Scientist: Let's set out the two proteins. The target is stage V sporulation protein S from Chloroflexota, possibly one domain of it: MDVIRVASQSDAHALAGAIAAAIRAHLQAEVQAVGPMAVNQASKAIIIAQDCLARDNLRIYCIPRFQQIEIDKEARTAIGFEVAFVEISDENRPNPNGSTP
The starting binder is a nanobody of 122 residues, numbered here straight along the chain, not by an antibody scheme: QVQLQESGGGLVQAGGSLRLSCAASGNISNYLLRGWYRQAPGKEREFVAGILRLGTTMYADSVKGRFTISRDNAKNTVYLQMNSLKPEDTAVYYCAVLRRTYRSIREFDAYWGQGTQVTVSS

The predicted pose of the binder on its target:
Amino acid sequence: MDVIRVASQSDAHALAGAIAAAIRAHLQAEVQAVGPMAVNQASKAIIIAQDCLARDNLRIYCIPRFQQIEIDKEARTAIGFEVAFVEISDENRPNPNGSTP
Amino acid sequence: QVQLQESGGGLVQAGGSLRLSCAASGNISNYLLRGWYRQAPGKEREFVAGILRLGTTMYADSVKGRFTISRDNAKNTVYLQMNSLKPEDTAVYYCAVLRRTYRSIREFDAYWGQGTQVTVSS
């Protein structure tokens, strides 16, 4: 599974498509962004991907973490997003209070 | 602990159909995903289709519209109906059941069957 690398000028809608495709094909996704503008685009892409995947009864969530990476033999700090999902259904939609029958 | 047994593979002409079955030795209805992966010679194992615990189905783009996954919880069995088969569908097909670990939201414990050969000739 390849990491979805985000640049400052990346199109958030195209990224969202890639994230949704990864969730559908690989049951997970990893998104990596370096710098504040790329992190902004990654965040927007995850939000848009959630809208797409909700139609398939999936709700995504992510855990962000710092990653040390090497670009041109220099250490850089990236933000990585580990993206996973849970299943929802109209008949079994979670109660906001967390109660189950 | 769970044992998975695939059946239904074989040789079929392009455009034909096959139905794979995967019977489990115990109750698998609570696993996150029950599904099928495949591996062609010289390639990595890839996801084909899966059915989630509450019934949501998922398909690889290459098989969407041609393959249908279904289940019979009473028989602890998962099925893959493969229609409009193409030579590029030739692979060993593996049944799998997956559940999350507590260590990572992306990590799964997986149990695999032995595999069944599907060969699609032109």
């Amino acid at each position: 599974m390849d990491v979805i690398r985000v640049a400052s000028q990346s199109d958030a809608h195209a990224l969202a498509g890639a994230i949704a495709a990864a969730i559908r094909a690989h049951l997970q996704a990893e998104v990596q962004a370096v710098g504040p503008m790329a992190v902004n685009q990654a965040s927007k892409a995850i939000i848009i991907a959630q809208d797409c995947l909700a139609r398939d009864n999936l709700r995504i969530y992510c855990i962000p973490r710092f990653q040390q990476i090497e670009i041109d033999k220099e250490a850089r700090t990236a933000i990585g997003f580990e993206v996973a999902f849970v299943e929802i259904s109209d008949e079994n939609r979670p109660n906001p209070n967390g109660s189950t029958p | 602990q769970v044992q998975l047994q695939e059946s239904g593979g074989g040789l079929v002409q392009a455009g034909g159909s096959l139905r794979l079955s995967c019977a489990a030795s115990g109750n698998i209805s609570n696993y996150l995903l029950r599904g099928w992966y495949r591996q062609a010679p010289g390639k990595e194992r890839e996801f084909v289709a899966g059915i989630l615990r509450l019934g949501t189905t998922m398909y690889a783009d290459s098989v969407k519209g041609r393959f249908t996954i279904s289940r019979d919880n009473a028989k602890n069995t998962v099925y893959l109906q493969m229609n409009s088969l193409k030579p590029e569908d030739t692979a060993v097909y593996y049944c799998a059941v997956l559940r999350r670990t507590y260590r990572s939201i992306r990590e799964f414990d997986a149990y695999w069957g032995q595999g069944t050969q599907v060969t699609v000739s032109s």
Where on the target does the binder sit?

Colleague: On a patch that mixes oily and charged residues. The target's L27 and Q28 lie in a loop beside the helix residues I23, R24 and A25. Next to them are strand residues, including Y61, I63, A84 and F85, with the acidic E30, E82 and E87 among them. In the starting design, the binder's CDR2 runs along E87, while its CDR3 reaches Y61, I63, E82 and A84. Everything we say about structure or effect is computed, from predicted complexes scored at the interface, and none of it is measured. Whether any of these designs really binds is unknown.

Scientist: Start with L54R. L54 is in CDR2, where its backbone hydrogen-bonds to the target's E87 and its side chain rests on the same residue. Would L54R leave the binder binding any differently from the starting design?

Colleague: Yes, much more strongly, by prediction. R54 keeps the backbone bond and packs against both E87 and S89. Nearby, the binder's T56 gains a hydrogen bond to the target's N57. A likely reason is charge: arginine is positive and E87 is negative, whereas leucine offers E87 nothing electrostatic. R54 is carried forward.

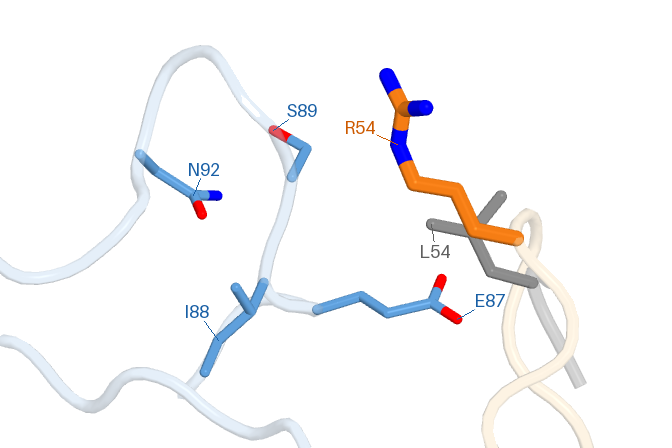
L54R in close-up, with the old side chain in gray, the new one in orange and the target's E87, I88, S89 and N92 in blue. These views use one predicted model apiece and draw its polar contacts as dashes; the text counts only contacts that most of the models share.

Scientist: Next, R100G, in CDR3. In the best design so far, R100's side chain hydrogen-bonds to the target's Y61 and to the backbone of F85. Claim: the R100G variant and the best design so far bind about equally. True or false?

Colleague: False; the variant is predicted to bind far worse. The model no longer places the complex with any confidence, so there are no new contacts to read. Glycine has no side chain to make either hydrogen bond, which probably accounts for much of the loss. R100 stays.

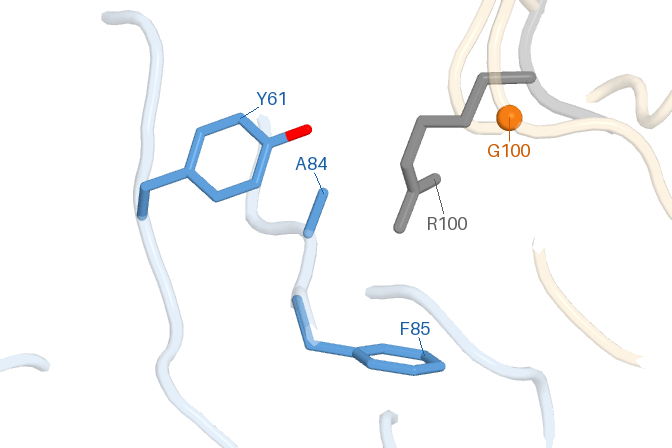
R100G in close-up, with the variant laid onto the earlier design's pose and the target's Y61, A84 and F85 drawn.

Scientist: What about R100N? It replaces the same two hydrogen bonds with a side chain that is still polar, but shorter and uncharged. Summarise the binding consequence.

Colleague: Reduced binding, according to the model, though the drop is less severe than with glycine. N100 only grazes the target's Y61, F85 and V86. The whole pose shifts too: the binder's G55 loses its backbone bond to E87, and T56 loses N57. My inference is that asparagine is too short to do arginine's job here. The best design so far is unchanged.

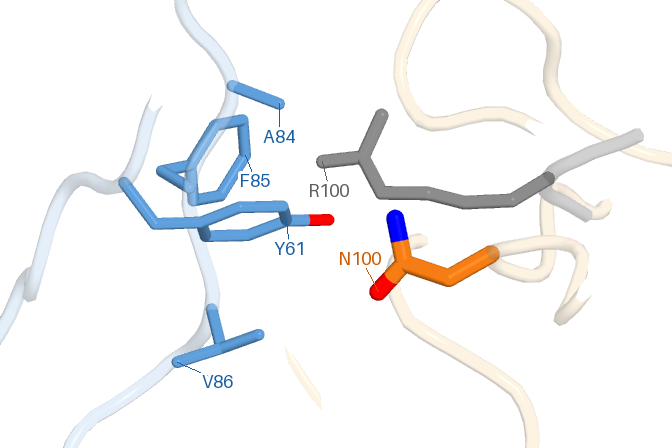
R100N in close-up, with the target's Y61, A84, F85 and V86 drawn.

Scientist: Back to CDR2 with R54K. R54 packs on the target's E87 and S89 and has its backbone bond to E87. Which way does binding move, if at all?

Colleague: No directional change is predicted. K54 keeps every one of those contacts. Lysine is also long and positively charged, so it plausibly satisfies E87 just as well. With nothing gained, the best design so far keeps R54.

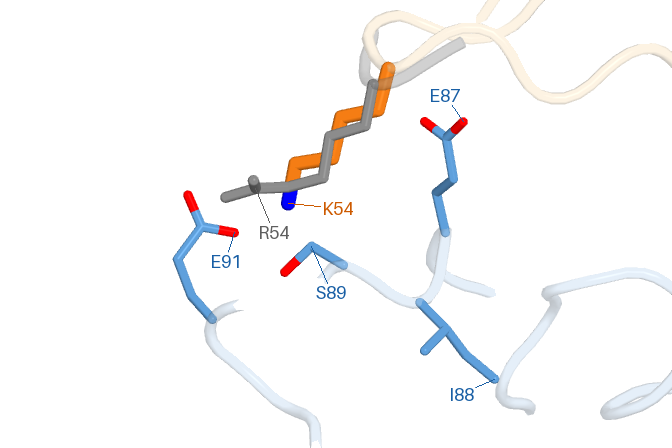
R54K in close-up, with the target's E87, I88, S89 and E91 drawn.

Scientist: Now a double variant, L33P with T56E. L33, in CDR1, packs on the target's L27. T56, in CDR2, hydrogen-bonds to N57 and E87, packs on both, and adds a backbone bond to E87. Do these mutations make a weaker binder?

Colleague: Yes, far weaker, as modelled. No trustworthy pose comes out, so the new contacts can't be described. T56E puts a negative charge beside the target's negative E87, which would be expected to repel. But L33P may do harm as well, and this variant can't divide the blame. Neither mutation is kept.

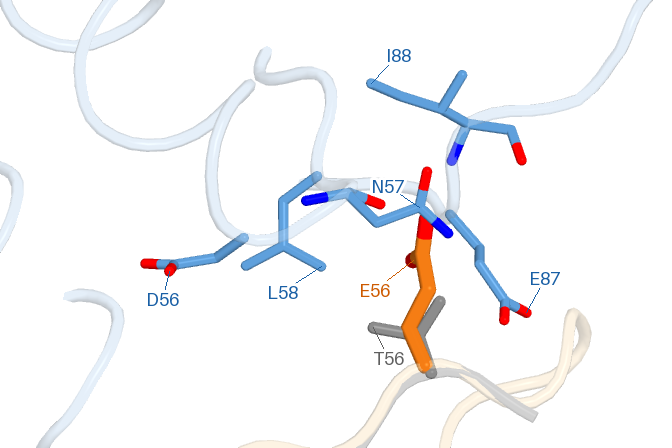
T56E in close-up, with the variant laid onto the earlier design's pose and the target's D56, N57, L58, E87 and I88 drawn.

Scientist: Then a triple: L32F, L33I and R106L. L32 packs on the target's F85 and L33 on L27. R106, in CDR3, has a salt bridge to E30, a hydrogen bond to Q28 and packing on Q28 and E82, but it also sits near R65, which has the same charge. Do they help or hurt?

Colleague: Together they help, by prediction. F32 still packs on F85 and I33 on L27, while L106 now lies against E82 and A84. There are losses as well: the salt bridge goes, and the binder's R100 drops its bond to Y61, keeping the one to the backbone of F85. The contact list alone doesn't explain the gain. Relief from the like charge of R65 may contribute, but the three mutations aren't separated. All three are carried forward.

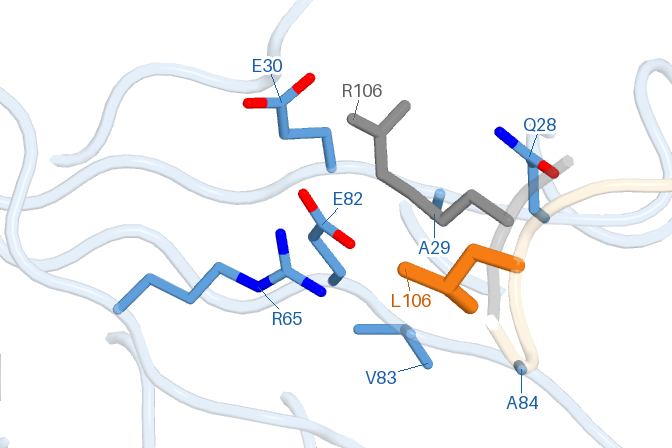
R106L in close-up, with the target's Q28, A29, E30, R65, E82, V83 and A84 drawn.

Scientist: On that new background, M58F with R100F. M58, in CDR2, packs on the target's L27, L58 and F85, and R100 bonds to the backbone of F85. Would this pair leave binding any different?

Colleague: Yes, much weaker in the predictions, with no dependable pose to inspect. Phenylalanine at 100 can't replace arginine's side-chain hydrogen bond, which likely matters. Whether the bulkier ring at 58 also hurts is left open. The best design so far stands.

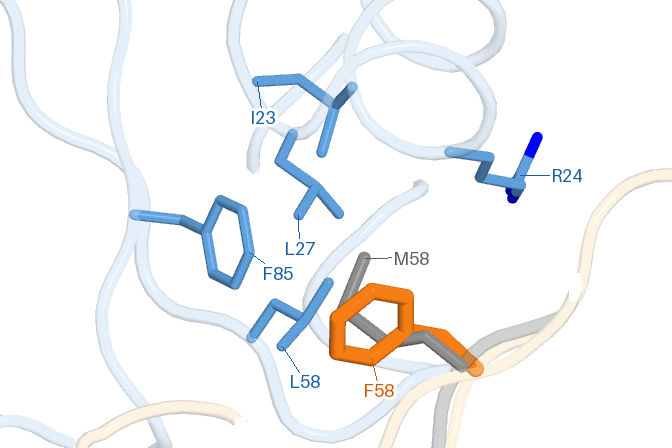
M58F in close-up, with the variant laid onto the earlier design's pose and the target's I23, R24, L27, L58 and F85 drawn.

Scientist: Y59R next. Y59 is at the end of CDR2 and makes only marginal contact with the target's R24. Claim: this variant and the best design so far bind about equally. True or false?

Colleague: True, about equally, as far as the model can tell. R59 is just as marginal, although the binder's D61 now forms a salt bridge with R24. The side chain at 59 probably sits too far out to matter much. Y59 remains.

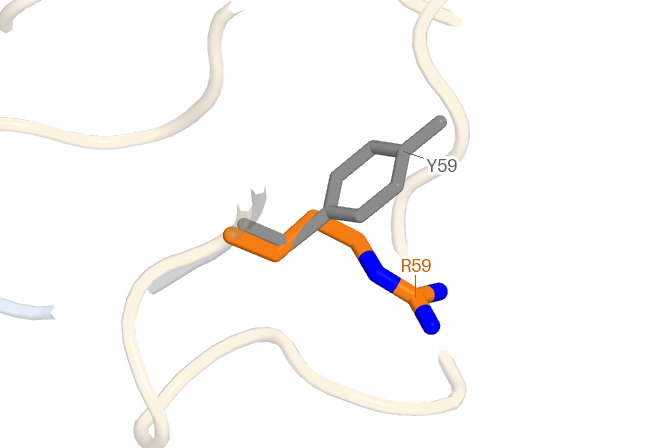
Y59R in close-up, where no target residue is close enough to be drawn.

Scientist: Let's return to 54 with R54L, which puts the starting leucine back. R54 holds E87 through its backbone and packs on E87 and S89. Summarise the consequence.

Colleague: Strongly reduced binding is predicted. Yet L54 shows the same contacts with E87 and S89. Elsewhere, T56 stops packing on the target's N57 and L106 gains I63. Those contacts don't account for so large a drop. The missing positive charge beside E87 is the plausible reason, and it fits lysine doing as well as arginine. R54 stays.

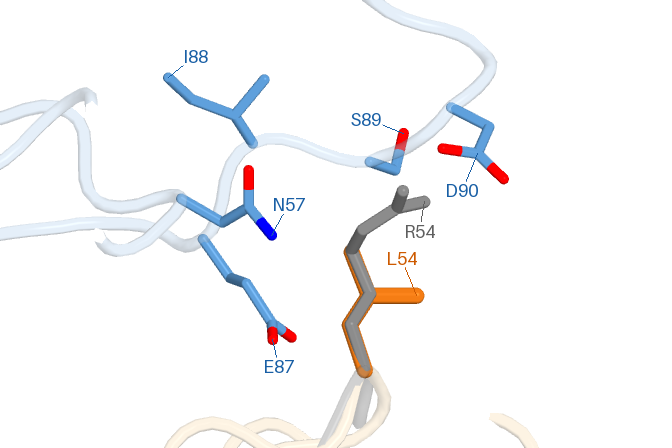
R54L in close-up, with the old binder laid onto the new pose and the target's N57, E87, I88, S89 and D90 drawn.

Scientist: Another triple: I33Y, L52G and R100I. I33 packs on the target's L27, L52 in CDR2 packs on E87, and R100 bonds to the backbone of F85. In which direction does binding go?

Colleague: Sharply downward, the model says, and the pose is too uncertain to read. Glycine removes the side chain at 52, and isoleucine can't make the hydrogen bond at 100, so lost contacts are a reasonable suspicion. No single mutation can be held responsible. None is adopted.

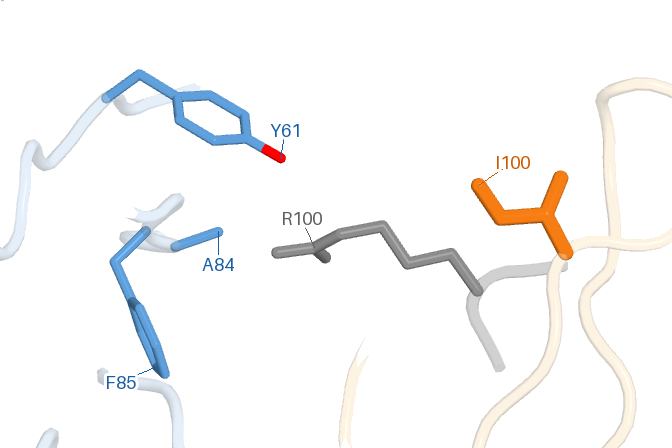
R100I in close-up, with the variant laid onto the earlier design's pose and the target's Y61, A84 and F85 drawn.

Scientist: R99F, then. R99 is in CDR3 but has no lasting contact with the target. Does changing it make the binder weaker?

Colleague: No, a stronger one, by prediction. F99 doesn't settle on the target either. The only change at the interface is that the binder's I105 now also packs on E82. That is thin evidence, and the contacts don't really explain the improvement. F99 is carried forward all the same.

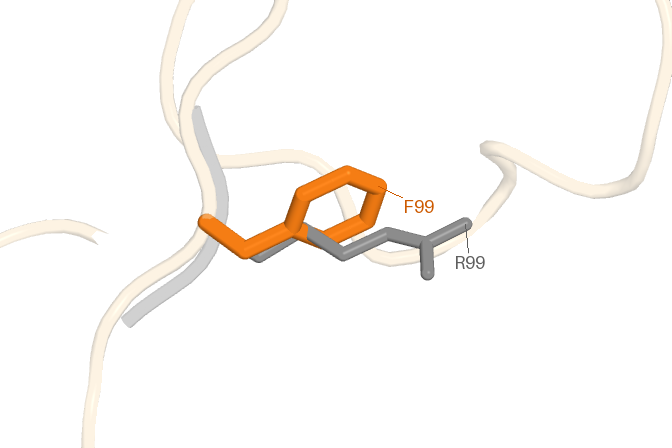
R99F in close-up, where no target residue is close enough to be drawn.

Scientist: Now G55P, R100T and L106I together. G55 makes a backbone hydrogen bond to the target's E87, R100 bonds to the backbone of F85, and L106 packs on Q28 and E82. Help or hurt?

Colleague: They hurt, in the model's estimate. P55 only brushes E87, without the hydrogen bond, and T100 has no stable contact. I106 does well enough, packing on Q28, E30 and E82. The loss of two hydrogen bonds is the likeliest reason, though the shares of 55 and 100 can't be told apart. The best design so far keeps all three of its residues.

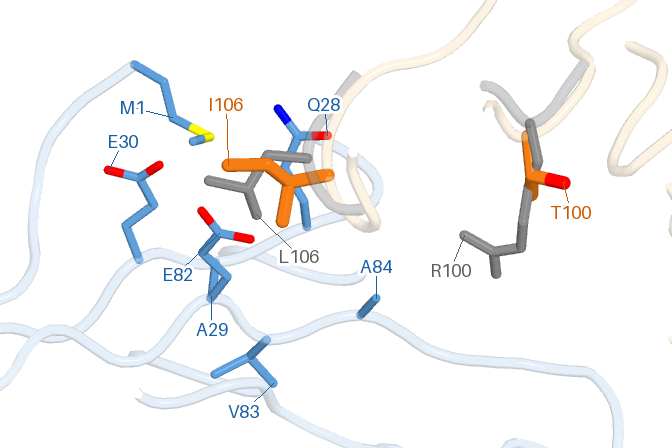
L106I and R100T in close-up, with the target's M1, Q28, A29, E30, E82, V83 and A84 drawn.

Scientist: Y59A trims that marginal tyrosine near R24 down to a methyl group. Would binding differ from the best design so far?

Colleague: No, essentially no difference is predicted. A59 has the same faint contact with R24. If removing nearly the whole side chain costs nothing, tyrosine was probably contributing little. Y59 stays by default.

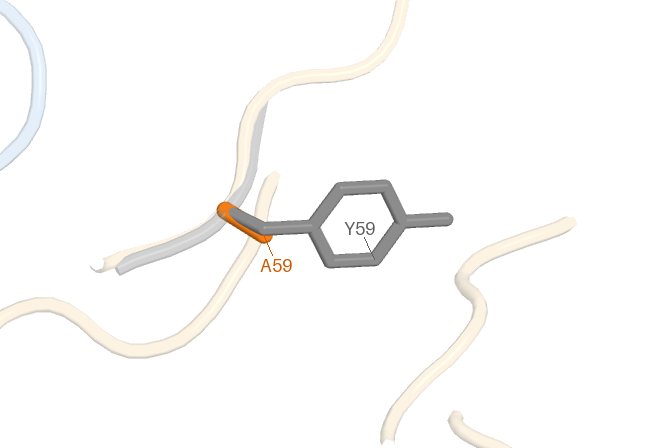
Y59A in close-up, where no target residue is close enough to be drawn.

Scientist: L98P with L106K, both in CDR3. L98 lightly touches the target's L27, and L106 packs on Q28 and E82. Claim: binding is about equal. True or false?

Colleague: False; the variant is predicted to bind far worse, with no reliable pose. Lysine at 106 might have suited the acidic E30 and E82, so charge alone doesn't predict this. Proline's rigidity could disturb the loop at 98, but that is a guess, since the two mutations come together. Both are dropped.

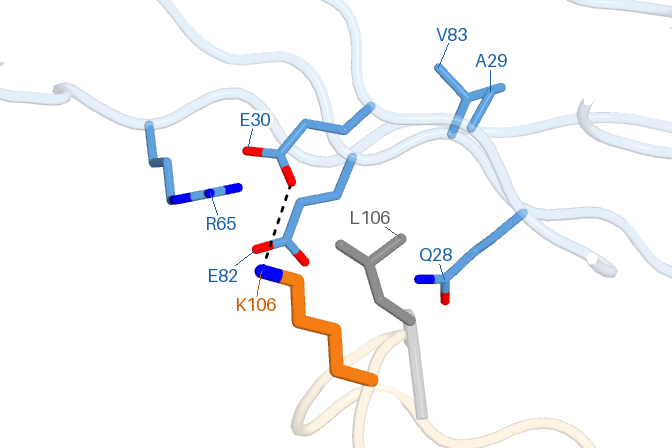
L106K in close-up, with the target's Q28, A29, E30, R65, E82 and V83 drawn.

Scientist: R100K with Y102P. R100 bonds to the backbone of F85, while Y102, also in CDR3, has no steady contact with the target. Summarise the consequence.

Colleague: Enhanced binding, as predicted. K100 bonds to the backbone of F85 and to Y61 as well. P102 still makes no steady contact, but the binder's F32 adds V86 and I105 adds C62. Lysine keeps the length and positive charge of arginine, which fits the retained bond. How much P102 contributes is unknown. Both are carried forward.

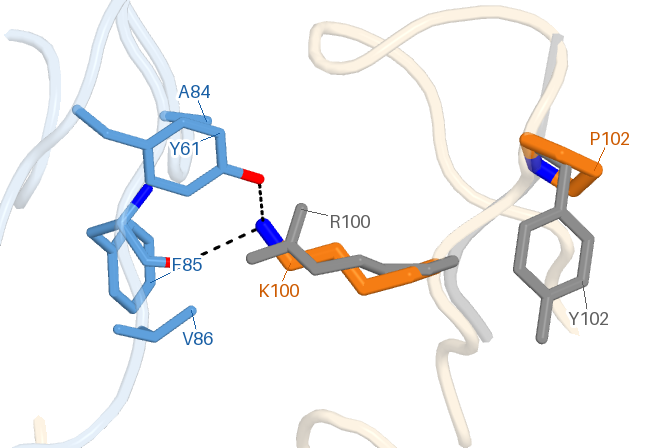
R100K and Y102P in close-up, with the target's Y61, A84, F85 and V86 drawn.

Scientist: Y59M puts a flexible, oily side chain at the marginal spot near R24. Which way does binding go?

Colleague: Neither way, according to the predictions. M59 touches R24 as faintly as tyrosine does. Position 59 seems too peripheral for its chemistry to count. Y59 is retained.

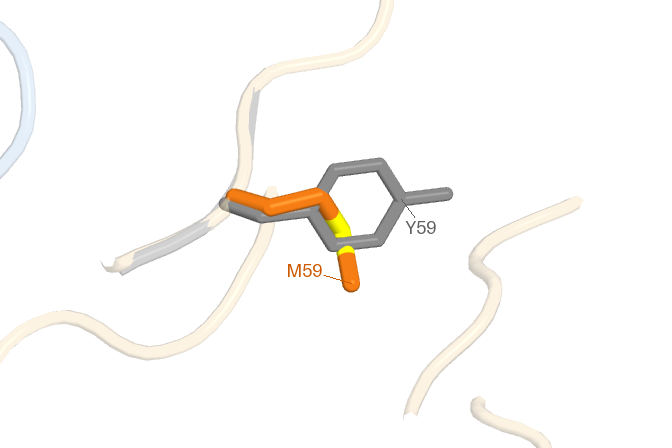
Y59M in close-up, where no target residue is close enough to be drawn.

Scientist: Three neighbours in CDR2 next: L52M, R53H and R54Y. All three face the target's E87: L52 by packing, R53 by a backbone bond, and R54 by a backbone bond and packing that extends to S89. Do the changes make a weaker binder?

Colleague: Yes, much weaker, by prediction, and the pose can't be trusted. Tyrosine at 54 gives up the positive charge beside E87, in line with the leucine result. The parts played by 52 and 53 stay unresolved. Nothing is carried forward.

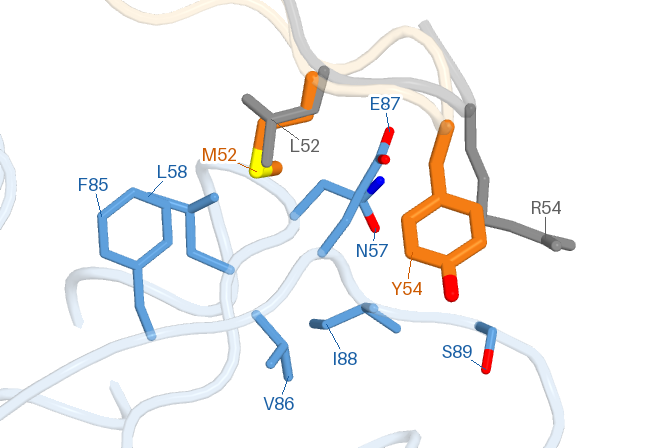
R54Y and L52M in close-up, with the variant laid onto the earlier design's pose and the target's N57, L58, F85, V86, E87, I88 and S89 drawn.

Scientist: And L52K, T56L and K100F. L52 packs on E87. T56 hydrogen-bonds to N57 and E87, packs on both and adds its backbone bond to E87. K100 bonds to Y61 and the backbone of F85. Help or hurt?

Colleague: They hurt badly in the predictions, and no confident placement survives. Neither leucine at 56 nor phenylalanine at 100 can make the side-chain hydrogen bonds it replaces, a likely cause. What L52K adds can't be isolated.

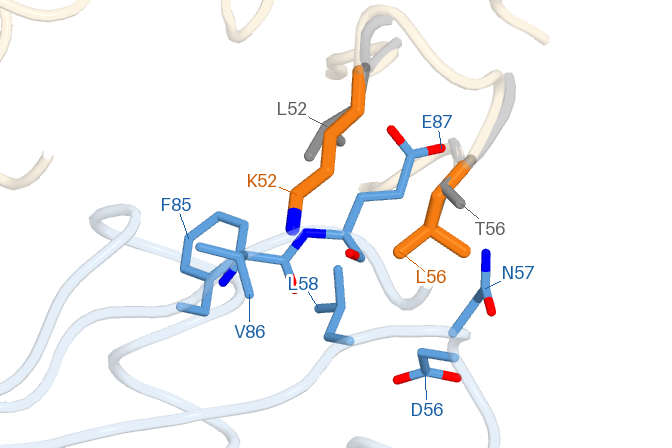
T56L and L52K in close-up, with the variant laid onto the earlier design's pose and the target's D56, N57, L58, F85, V86 and E87 drawn.

Scientist: So which design finishes on top?

Colleague: The one carrying L32F, L33I, L54R, R99F, R100K, Y102P and R106L. It is predicted to bind far better than the starting design, with a confident interface: QVQLQESGGGLVQAGGSLRLSCAASGNISNYFIRGWYRQAPGKEREFVAGILRRGTTMYADSVKGRFTISRDNAKNTVYLQMNSLKPEDTAVYYCAVLFKTPRSILEFDAYWGQGTQVTVSS

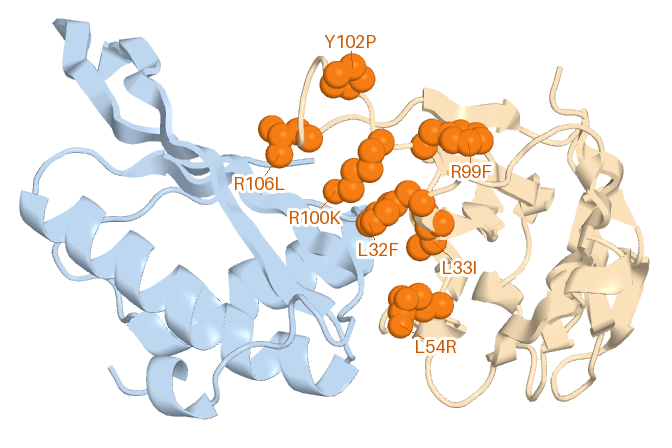
The whole final complex, with the target in pale blue, the binder in pale orange and the side chains that differ from the start as orange spheres.

Scientist: What does this target want from a binder?

Colleague: The predictions favor a positive charge at 54, beside E87. Arginine and lysine score alike there, and leucine alone is much worse. At 100 they favor a long, positively charged side chain that can hydrogen-bond to the backbone of F85. Glycine and asparagine fail there on their own, and the uncharged threonine, isoleucine and phenylalanine appear only in losing combinations.

Around those two positions, the pattern is less certain. T56 suits N57 and E87 as a small hydrogen-bonding residue, and G55 supplies a backbone bond to E87. Oily side chains fit at 33 and 58 over L27, at 32 against F85 and V86, and at 105 across the strands. Leucine works at 106 and isoleucine keeps similar packing, but every change at 106 comes with others. L52 is best left alone, since glycine, methionine and lysine all appear in failed groups.

Avoid losing the charge at 54 or shortening the side chain at 100. Be wary of a negative charge at 56 and of proline at 33, 55 or 98, though those warnings come from combined mutations. Position 59 tolerates arginine, alanine or methionine, so there is little to win there. And F99 is a reminder that a residue without steady contact can still shift the prediction, for reasons the contacts don't show.